Student: The target is a DUF7793 domain-containing protein, with this sequence: MEGEYVNMWIEDGILFVEYGDNLGLNQDIASEVIKNRLVFQQNKEYPVFCDTSGVNDTNLQALEKFATEGVLLVSAIAFYTKKPLDYYLTEYFIKTYKIKISAKIFKHKFEALQFLKPYIQ

The starting nanobody, numbered sequentially like the target, is: QLQLVETGGGLVKPGGSLRLSCVVSGFTVDDYLMAWVRQAPGKELEWVSSIDDLAGSTYYEDSVKGRFTISTDNAKNTLYLQMSSLKPEDTAVYYCARINYFNFRRNYWGQGTQVTVSS

Predicted structure:
Amino acid sequence: MEGEYVNMWIEDGILFVEYGDNLGLNQDIASEVIKNRLVFQQNKEYPVFCDTSGVNDTNLQALEKFATEGVLLVSAIAFYTKKPLDYYLTEYFIKTYKIKISAKIFKHKFEALQFLKPYIQ
Amino acid sequence: QLQLVETGGGLVKPGGSLRLSCVVSGFTVDDYLMAWVRQAPGKELEWVSSIDDLAGSTYYEDSVKGRFTISTDNAKNTLYLQMSSLKPEDTAVYYCARINYFNFRRNYWGQGTQVTVSS
Repeated sequence: MEGEYVNMWIEDGILFVEYGDNLGLNQDIASEVIKNRLVFQQNKEYPVFCDTSGVNDTNLQALEKFATEGVLLVSAIAFYTKKPLDYYLTEYFIKTYKIKISAKIFKHKFEALQFLKPYIQ
Repeated sequence: QLQLVETGGGLVKPGGSLRLSCVVSGFTVDDYLMAWVRQAPGKELEWVSSIDDLAGSTYYEDSVKGRFTISTDNAKNTLYLQMSSLKPEDTAVYYCARINYFNFRRNYWGQGTQVTVSS
């Protein structure tokens, strides 16, 4: 599936979500991405590999939307990015919004995929 | 066009209090994770405190818990750090920051304000 903000596909029981380049996330974009993902999943739960390498910025309303509606039909989520991270600050999102599913951030694709493996049905 | 301006630093005796202010322009302070970060002479940057107004969450580094309070005033678009029971170890340049979760190099920083705790 190709969208304005993200591409999505399923491979080997993992849902891949790839954000577009130079993207600033806001509440409207987050809501559209979540809505399209839920439709694409056809009421099936998946482990999600989320490539955020194209995301340059986000606001709190987008993060809250992802933390609440964004975890629906998600069994686990691995965030992947090529961009520099401070892991302490990026883990802040998971801790602050008390994300109930298993969630972790990775700089390397292989480690992200290994994290998701136990959740494949 | 984004600007963060810190004020309120100065010289204070141990046990004293200061309130740092950070007036921001170009964005709304409660739309972003905001932080205070400090750098003591010859030391690396140290995270002091952060606030997420939407979630109603605050974070404090262990050495400042119970002594420092972070807050915002949305009407003035200003971030505050209320510091009490100040110690010589709190001597540093204090920076106001807007935090980018997805690209740490894209954080926005003020110019800093000096806090000196000395008898």

All structures and binding outcomes here are computed predictions, not measurements.

In the first round, what does tyrosine in place of the binder's Arg98, in CDR3, do?

Tutor: It scores below the start, which remains the incumbent, our best design so far. Neither version is placed reliably on the target, so contacts cannot explain the difference.

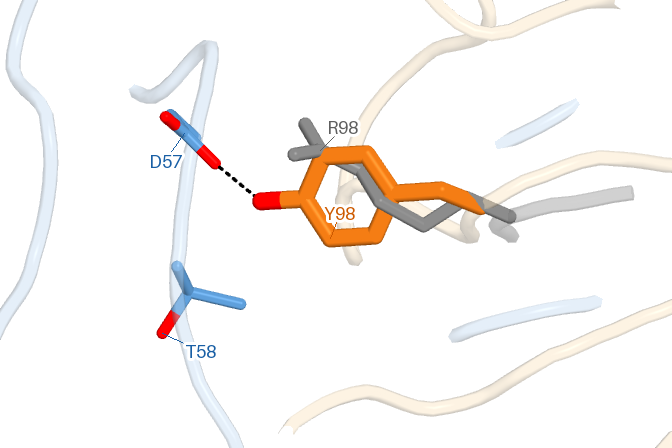
Tyrosine in place of binder Arg98 near target Asp57 and Thr58, with the old side chain gray, the new one orange and target residues blue. The close-ups each come from a single predicted structure, whose polar contacts are dashed; the text counts only contacts that most of the models share.

Student: What about asparagine in place of Asp30 in CDR1, together with serine in place of Asp53 in CDR2?

Tutor: The pair scores far above the start and becomes the incumbent. The binder now has a well-defined position, with both new residues just grazing target Leu60. Shedding negative charge may suit a site that includes target Asp57 and Glu64, but neither mutation can be credited alone.

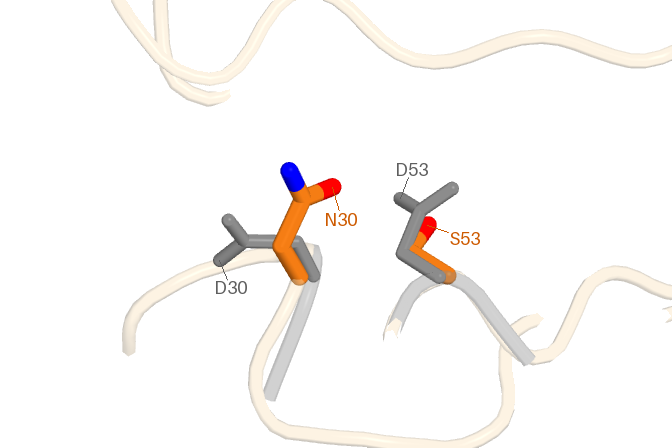
Asparagine in place of binder Asp30 and serine in place of binder Asp53.

Student: And tyrosine in place of Ala55 in CDR2, with glycine in place of Tyr101 in CDR3?

Tutor: The predicted effect is strongly negative. In the incumbent, Ala55 rests against target Tyr97, while Tyr101 nestles among the target's helical residues Leu60, Leu63, Tyr92 and Phe93. The variant has no reliable placement. Losing the ring at 101, crowding at 55, or both could be responsible.

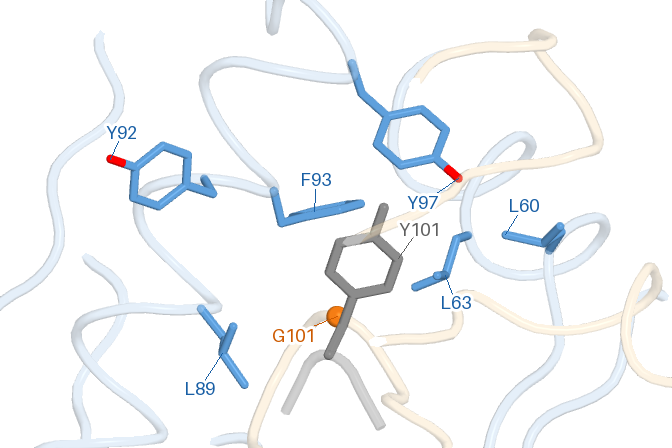
Glycine in place of binder Tyr101, with target Leu60, Leu63, Tyr92 and Phe93.

Student: How does isoleucine in place of the binder's Phe102 fare?

Tutor: It is expected to hurt badly. This CDR3 phenylalanine lies against target Val55, Thr58, Leu63 and Phe93, and with isoleucine no convincing complex forms. Hydrophobicity alone seems insufficient; the ring's reach and flat shape probably matter.

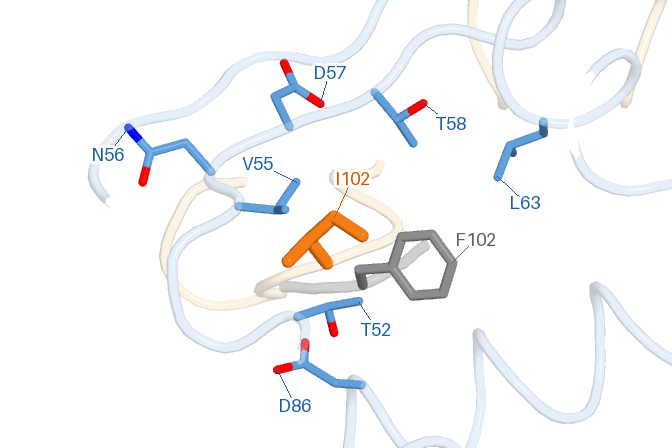
Isoleucine in place of binder Phe102, with target Val55, Thr58 and Leu63.

Student: What happens with isoleucine in place of the binder's Thr58, in CDR2?

Tutor: It scores above the incumbent and is carried forward. Neither side chain touches the target consistently, so the contacts leave this gain unexplained.

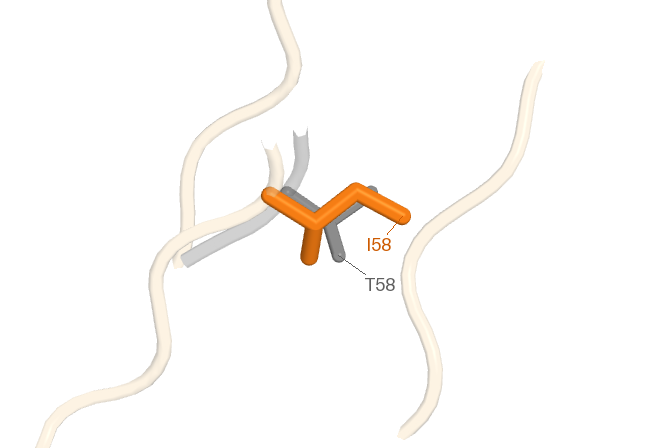
Isoleucine in place of binder Thr58.

Student: What about aspartate in place of the binder's Tyr101?

Tutor: That scores far below the new incumbent. The ring that packed against target Leu60, Leu63, Tyr92 and Phe93 is gone, and the binder's position becomes uncertain. A short, charged side chain probably fills this hydrophobic patch poorly and is costly to strip of water.

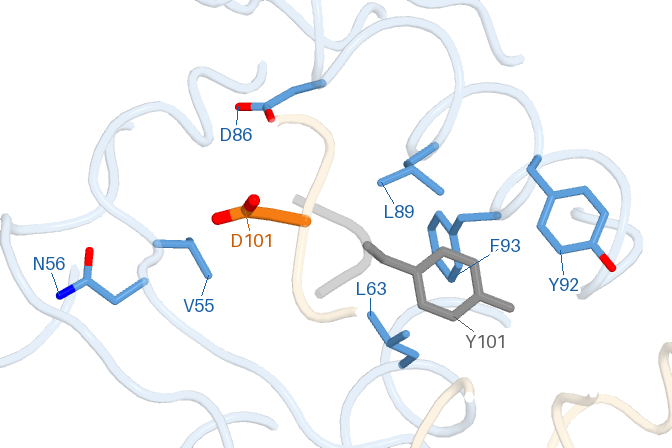
Aspartate in place of binder Tyr101, overlaid on the earlier design's pose, with target Leu63, Leu89, Tyr92 and Phe93.

Student: And asparagine in place of Asp52, in CDR2?

Tutor: The predicted effect is large and negative. Aspartate contacts target Leu60 and Tyr97 and hydrogen-bonds to the latter. Asparagine keeps the bond and the Leu60 contact but no longer packs against Tyr97. Elsewhere, binder Trp47 meets target Tyr88, and binder Phe102 leaves target Thr90. These shifts look modest for such a drop, so the charge itself may matter.

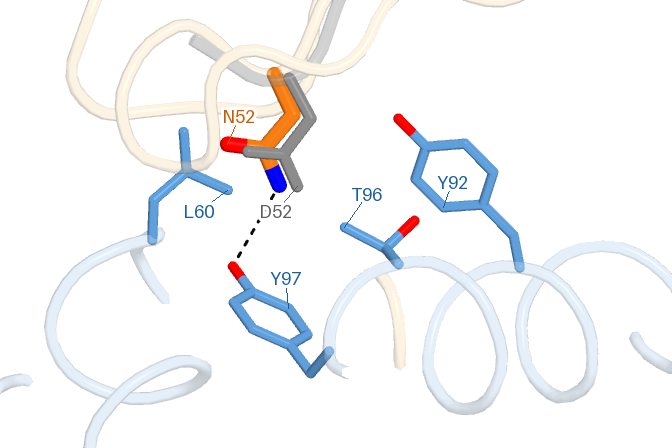
Asparagine in place of binder Asp52, with target Leu60, Tyr92, Thr96 and Tyr97.

Student: This round puts aspartate in place of Asn100 and serine in place of Arg106, both in CDR3. What follows?

Tutor: Together they are expected to hurt greatly. In the incumbent, Asn100 hydrogen-bonds to the backbone of target Asn56 and touches target Asp57, while Arg106 leans on that same Asn56. The variant cannot be placed with confidence. Both mutations make the loop more negative near a target aspartate, which suggests repulsion, though this round cannot separate them.

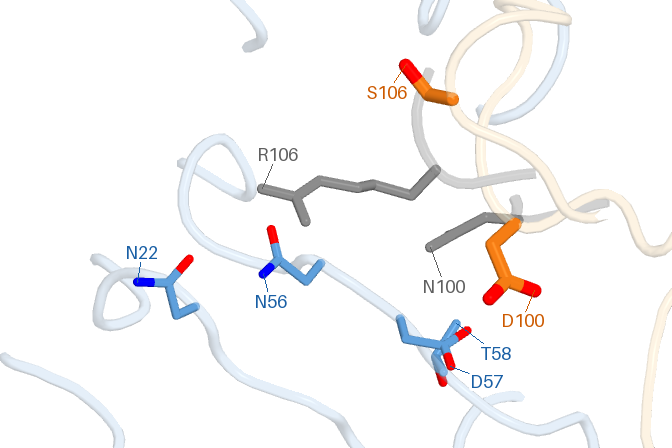
Aspartate in place of binder Asn100 and serine in place of binder Arg106, overlaid on the earlier design's pose, with target Asn56 and Asp57.

Student: And aspartate in place of the binder's Asn100 by itself?

Tutor: It too scores far below the incumbent, again without a dependable pose, so this mutation suffices for a large loss. Aspartate lacks the amide that can donate a hydrogen bond to the backbone of target Asn56, and it probably repels target Asp57.

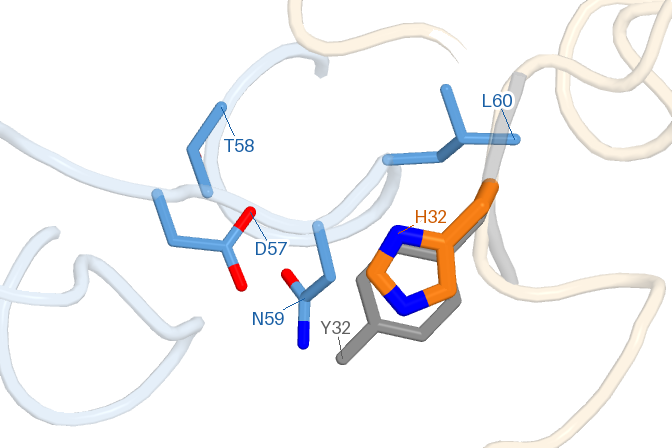
Histidine in place of binder Tyr32, with target Asp57, Thr58, Asn59 and Leu60.

Student: Between those two rounds comes histidine in place of Tyr32, in CDR1. How does it compare with the same incumbent?

Tutor: Its predicted effect is strongly negative. Either ring rests on target Asn59, but binder Phe102 loses target Thr90, and binder Phe104 shifts from target Leu85 to Asp86. Tyrosine's larger ring may help position CDR3, although the direct contact does not explain the loss.

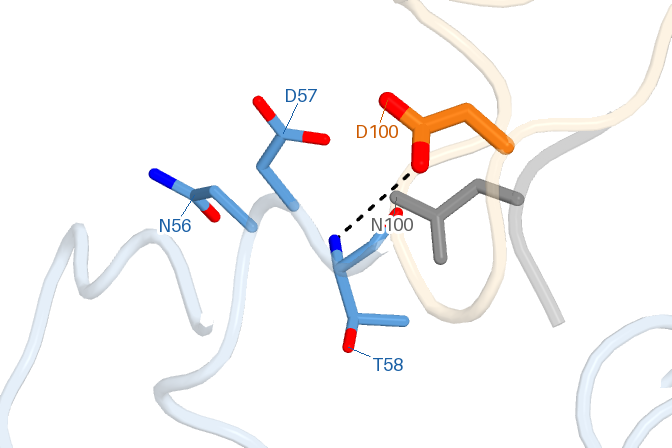
Aspartate in place of binder Asn100, with target Asn56, Asp57 and Thr58.

Student: What does glycine in place of the binder's Ser53 do?

Tutor: It is expected to hurt, so serine stays. Both residues only brush target Leu60, and the contacts offer no explanation. Glycine may leave CDR2 too flexible.

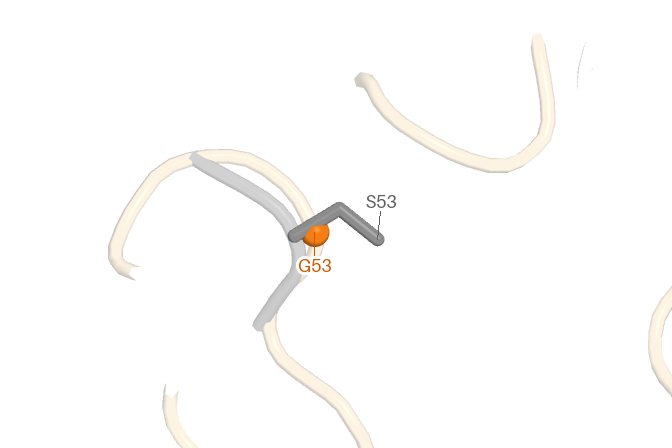
Glycine in place of binder Ser53.

Student: How about arginine in place of Phe104, in CDR3?

Tutor: The predicted effect is positive, and this becomes the incumbent. Phenylalanine lay against target Leu85 and Leu89, with a backbone hydrogen bond to Asp86. Arginine instead sits against target Pro84, bonds with it backbone to backbone, and hydrogen-bonds to the backbone of target Leu85.

Binder Tyr101, Asn103 and Arg105 also gain contacts with target Leu89, Lys83 and Pro84, respectively, though Asn103 loses a hydrogen bond to target Asn56. The benefit plausibly comes from CDR3 fitting more closely along the target loop around Pro84.

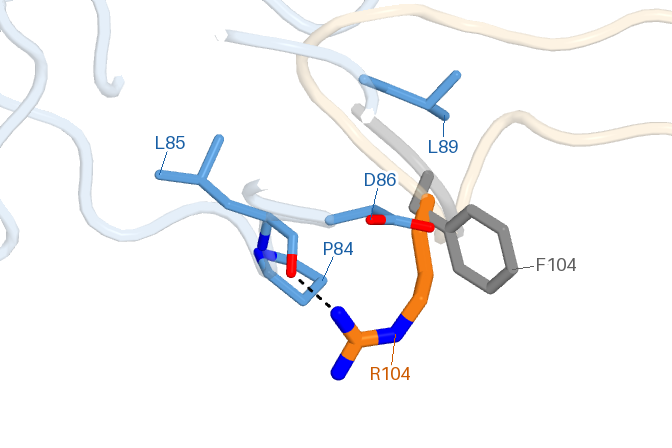
Arginine in place of binder Phe104, with target Pro84, Leu85, Asp86 and Leu89.

Student: And tryptophan in place of Ile99, also in CDR3?

Tutor: It scores below the incumbent. Isoleucine touches target Leu89, and tryptophan reaches Tyr88 as well, while binder Tyr59 picks up target Lys95 and Thr96. However, hydrogen bonds disappear between binder Ser57 and target Tyr92, and between binder Arg104 and the target's Leu85 backbone. The extra bulk may push neighbouring interactions out of line.

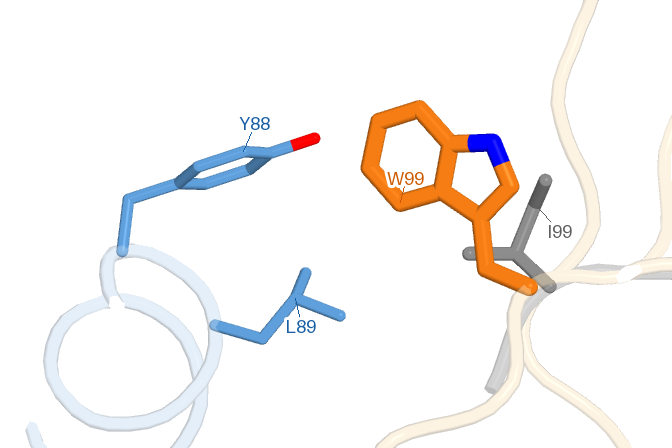
Tryptophan in place of binder Ile99, with target Tyr88 and Leu89.

Student: What if the binder has phenylalanine in place of Tyr101 and proline in place of Arg104?

Tutor: That combination is expected to hurt. Phenylalanine keeps most of the hydrophobic patch but loses target Leu60. Proline touches target Pro84 and Leu89 without arginine's hydrogen bonds, consistent with having no NH to donate.

Binder Asp52 also shifts its packing from target Tyr97 to Tyr92 and bonds there, while binder Asp31 and Ser57 lose their bonds to target Gln61 and Tyr92. Neither mutation can be singled out.

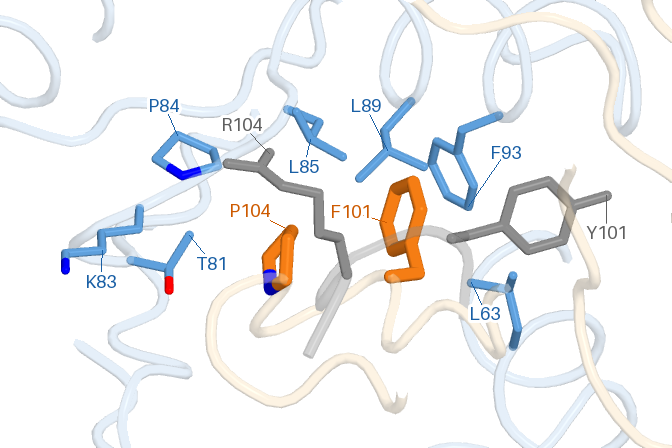
Phenylalanine in place of binder Tyr101 and proline in place of binder Arg104, with target Leu63, Pro84, Leu89 and Phe93.

Student: What about isoleucine in place of the binder's Ala55, with arginine in place of its Asn100?

Tutor: The pair scores far below the incumbent. Isoleucine adds target Thr96 to the existing Tyr97 contact. Asn100, which now hydrogen-bonds to target Asp57, gives way to an arginine that merely skims target Asn56.

Binder Asn103 loses target Lys83, binder Arg104 loses its backbone bond with target Pro84, and target Tyr92 bonds to binder Asp52 instead of Ser57. Either larger side chain could be disturbing the fit, and the added positive charge yields no salt bridge.

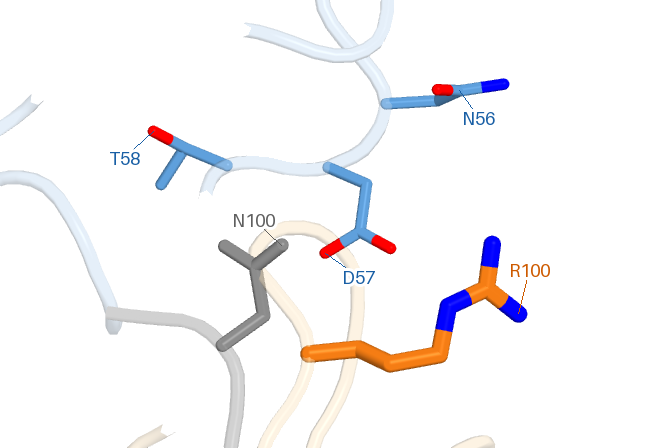
Arginine in place of binder Asn100, with target Asn56, Asp57 and Thr58.

Student: How does leucine in place of the binder's Tyr32 do?

Tutor: It is expected to hurt severely. Tyrosine rests on target Asn59, whereas the leucine variant finds no trustworthy position. Taken with the histidine result, this suggests a need for tyrosine's large ring, its hydroxyl, or both.

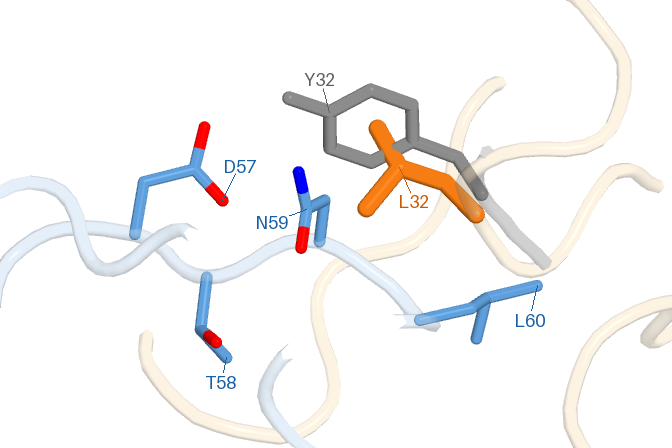
Leucine in place of binder Tyr32, overlaid on the earlier design's pose, with target Asp57, Thr58, Asn59 and Leu60.

Student: And leucine in place of Arg105, in CDR3?

Tutor: The predicted effect is about neutral, and the incumbent keeps arginine. Both side chains lie against target Pro84, so this contact probably depends on their hydrocarbon portions more than on charge.

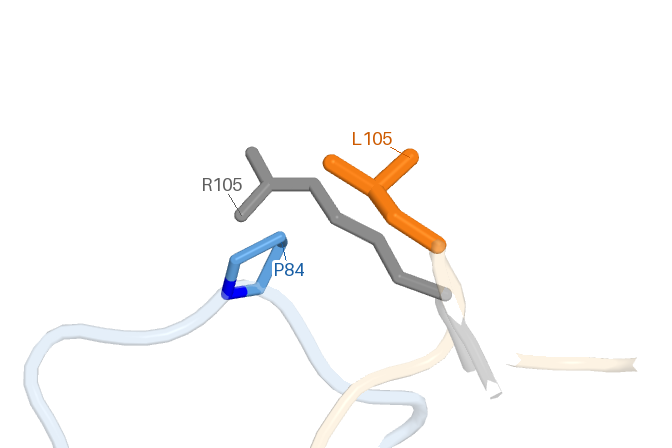
Leucine in place of binder Arg105, with target Pro84.

Student: What comes of histidine in place of the binder's Arg106?

Tutor: It scores below the incumbent. Histidine meets target Asn56 as arginine does, so the contacts do not account for the drop. Arginine's length, or its charge near target Asp57, may be useful.

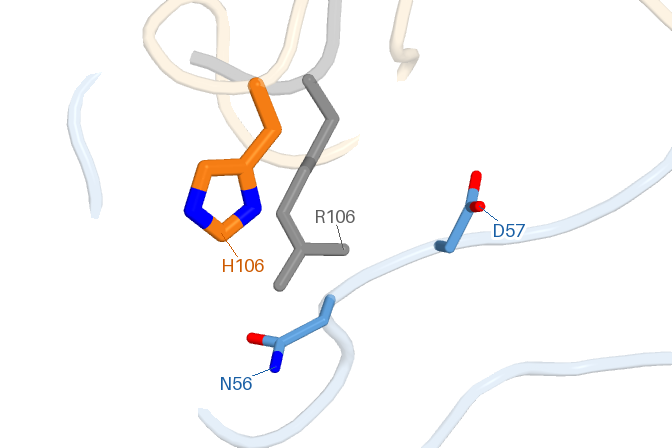
Histidine in place of binder Arg106, with target Asn56 and Asp57.

Student: And tryptophan in place of the binder's Asp52?

Tutor: The predicted effect is sharply negative. Aspartate fits against target Leu60 and hydrogen-bonds to target Tyr97, but with tryptophan the complex is no longer well defined. Since asparagine also fares poorly, this position seems to need both small size and negative charge.

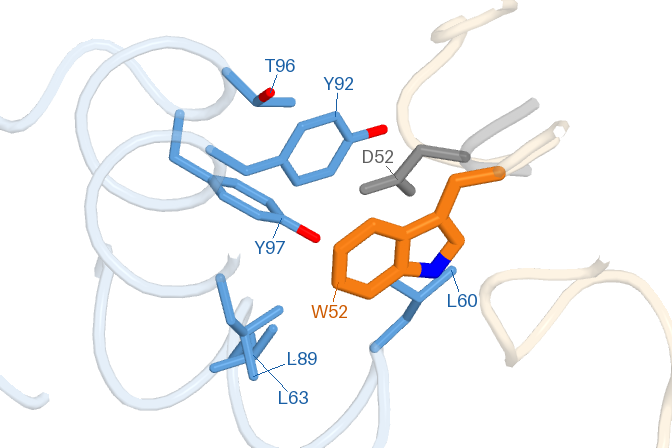
Tryptophan in place of binder Asp52, with target Leu60, Tyr92, Thr96 and Tyr97.

Student: Which design is best overall?

Tutor: It has asparagine in place of Asp30, serine in place of Asp53, isoleucine in place of Thr58 and arginine in place of Phe104. It scores far above the start, and its interface is predicted with confidence.

Its sequence is: QLQLVETGGGLVKPGGSLRLSCVVSGFTVNDYLMAWVRQAPGKELEWVSSIDSLAGSIYYEDSVKGRFTISTDNAKNTLYLQMSSLKPEDTAVYYCARINYFNRRRNYWGQGTQVTVSS

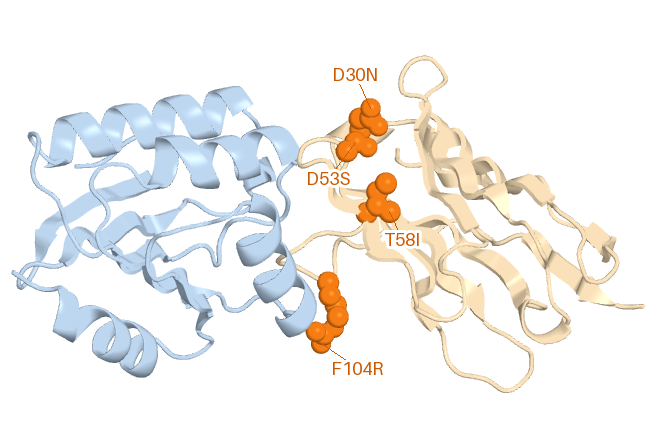
The final complex, with the target pale blue, the binder pale orange and side chains that differ from the start as orange spheres.

Student: So what does this target want from a binder?

Tutor: The predictions favor aromatic rings at binder positions 101 and 102, covering the hydrophobic surface around target Leu63 and Phe93. Around that core, they favor binder Tyr32 against target Asn59, binder Asp52 bonded to target Tyr97, and binder Asn100 bonded to target Asp57, which also forms a salt bridge with binder Arg98.

They prefer arginine at binder position 104, along the backbone of target Pro84 and Leu85, and at 106, beside target Asn56. Binder Asn30 with Ser53, and Ile58, are favored despite little or no direct contact, while position 105 accepts either leucine or arginine.

In the binder, the predictions argue against negative charge at 100 or 101, smaller replacements for the rings at 32 and 102, glycine at 53, a neutral amide at 52, and tryptophan at 52 or 99.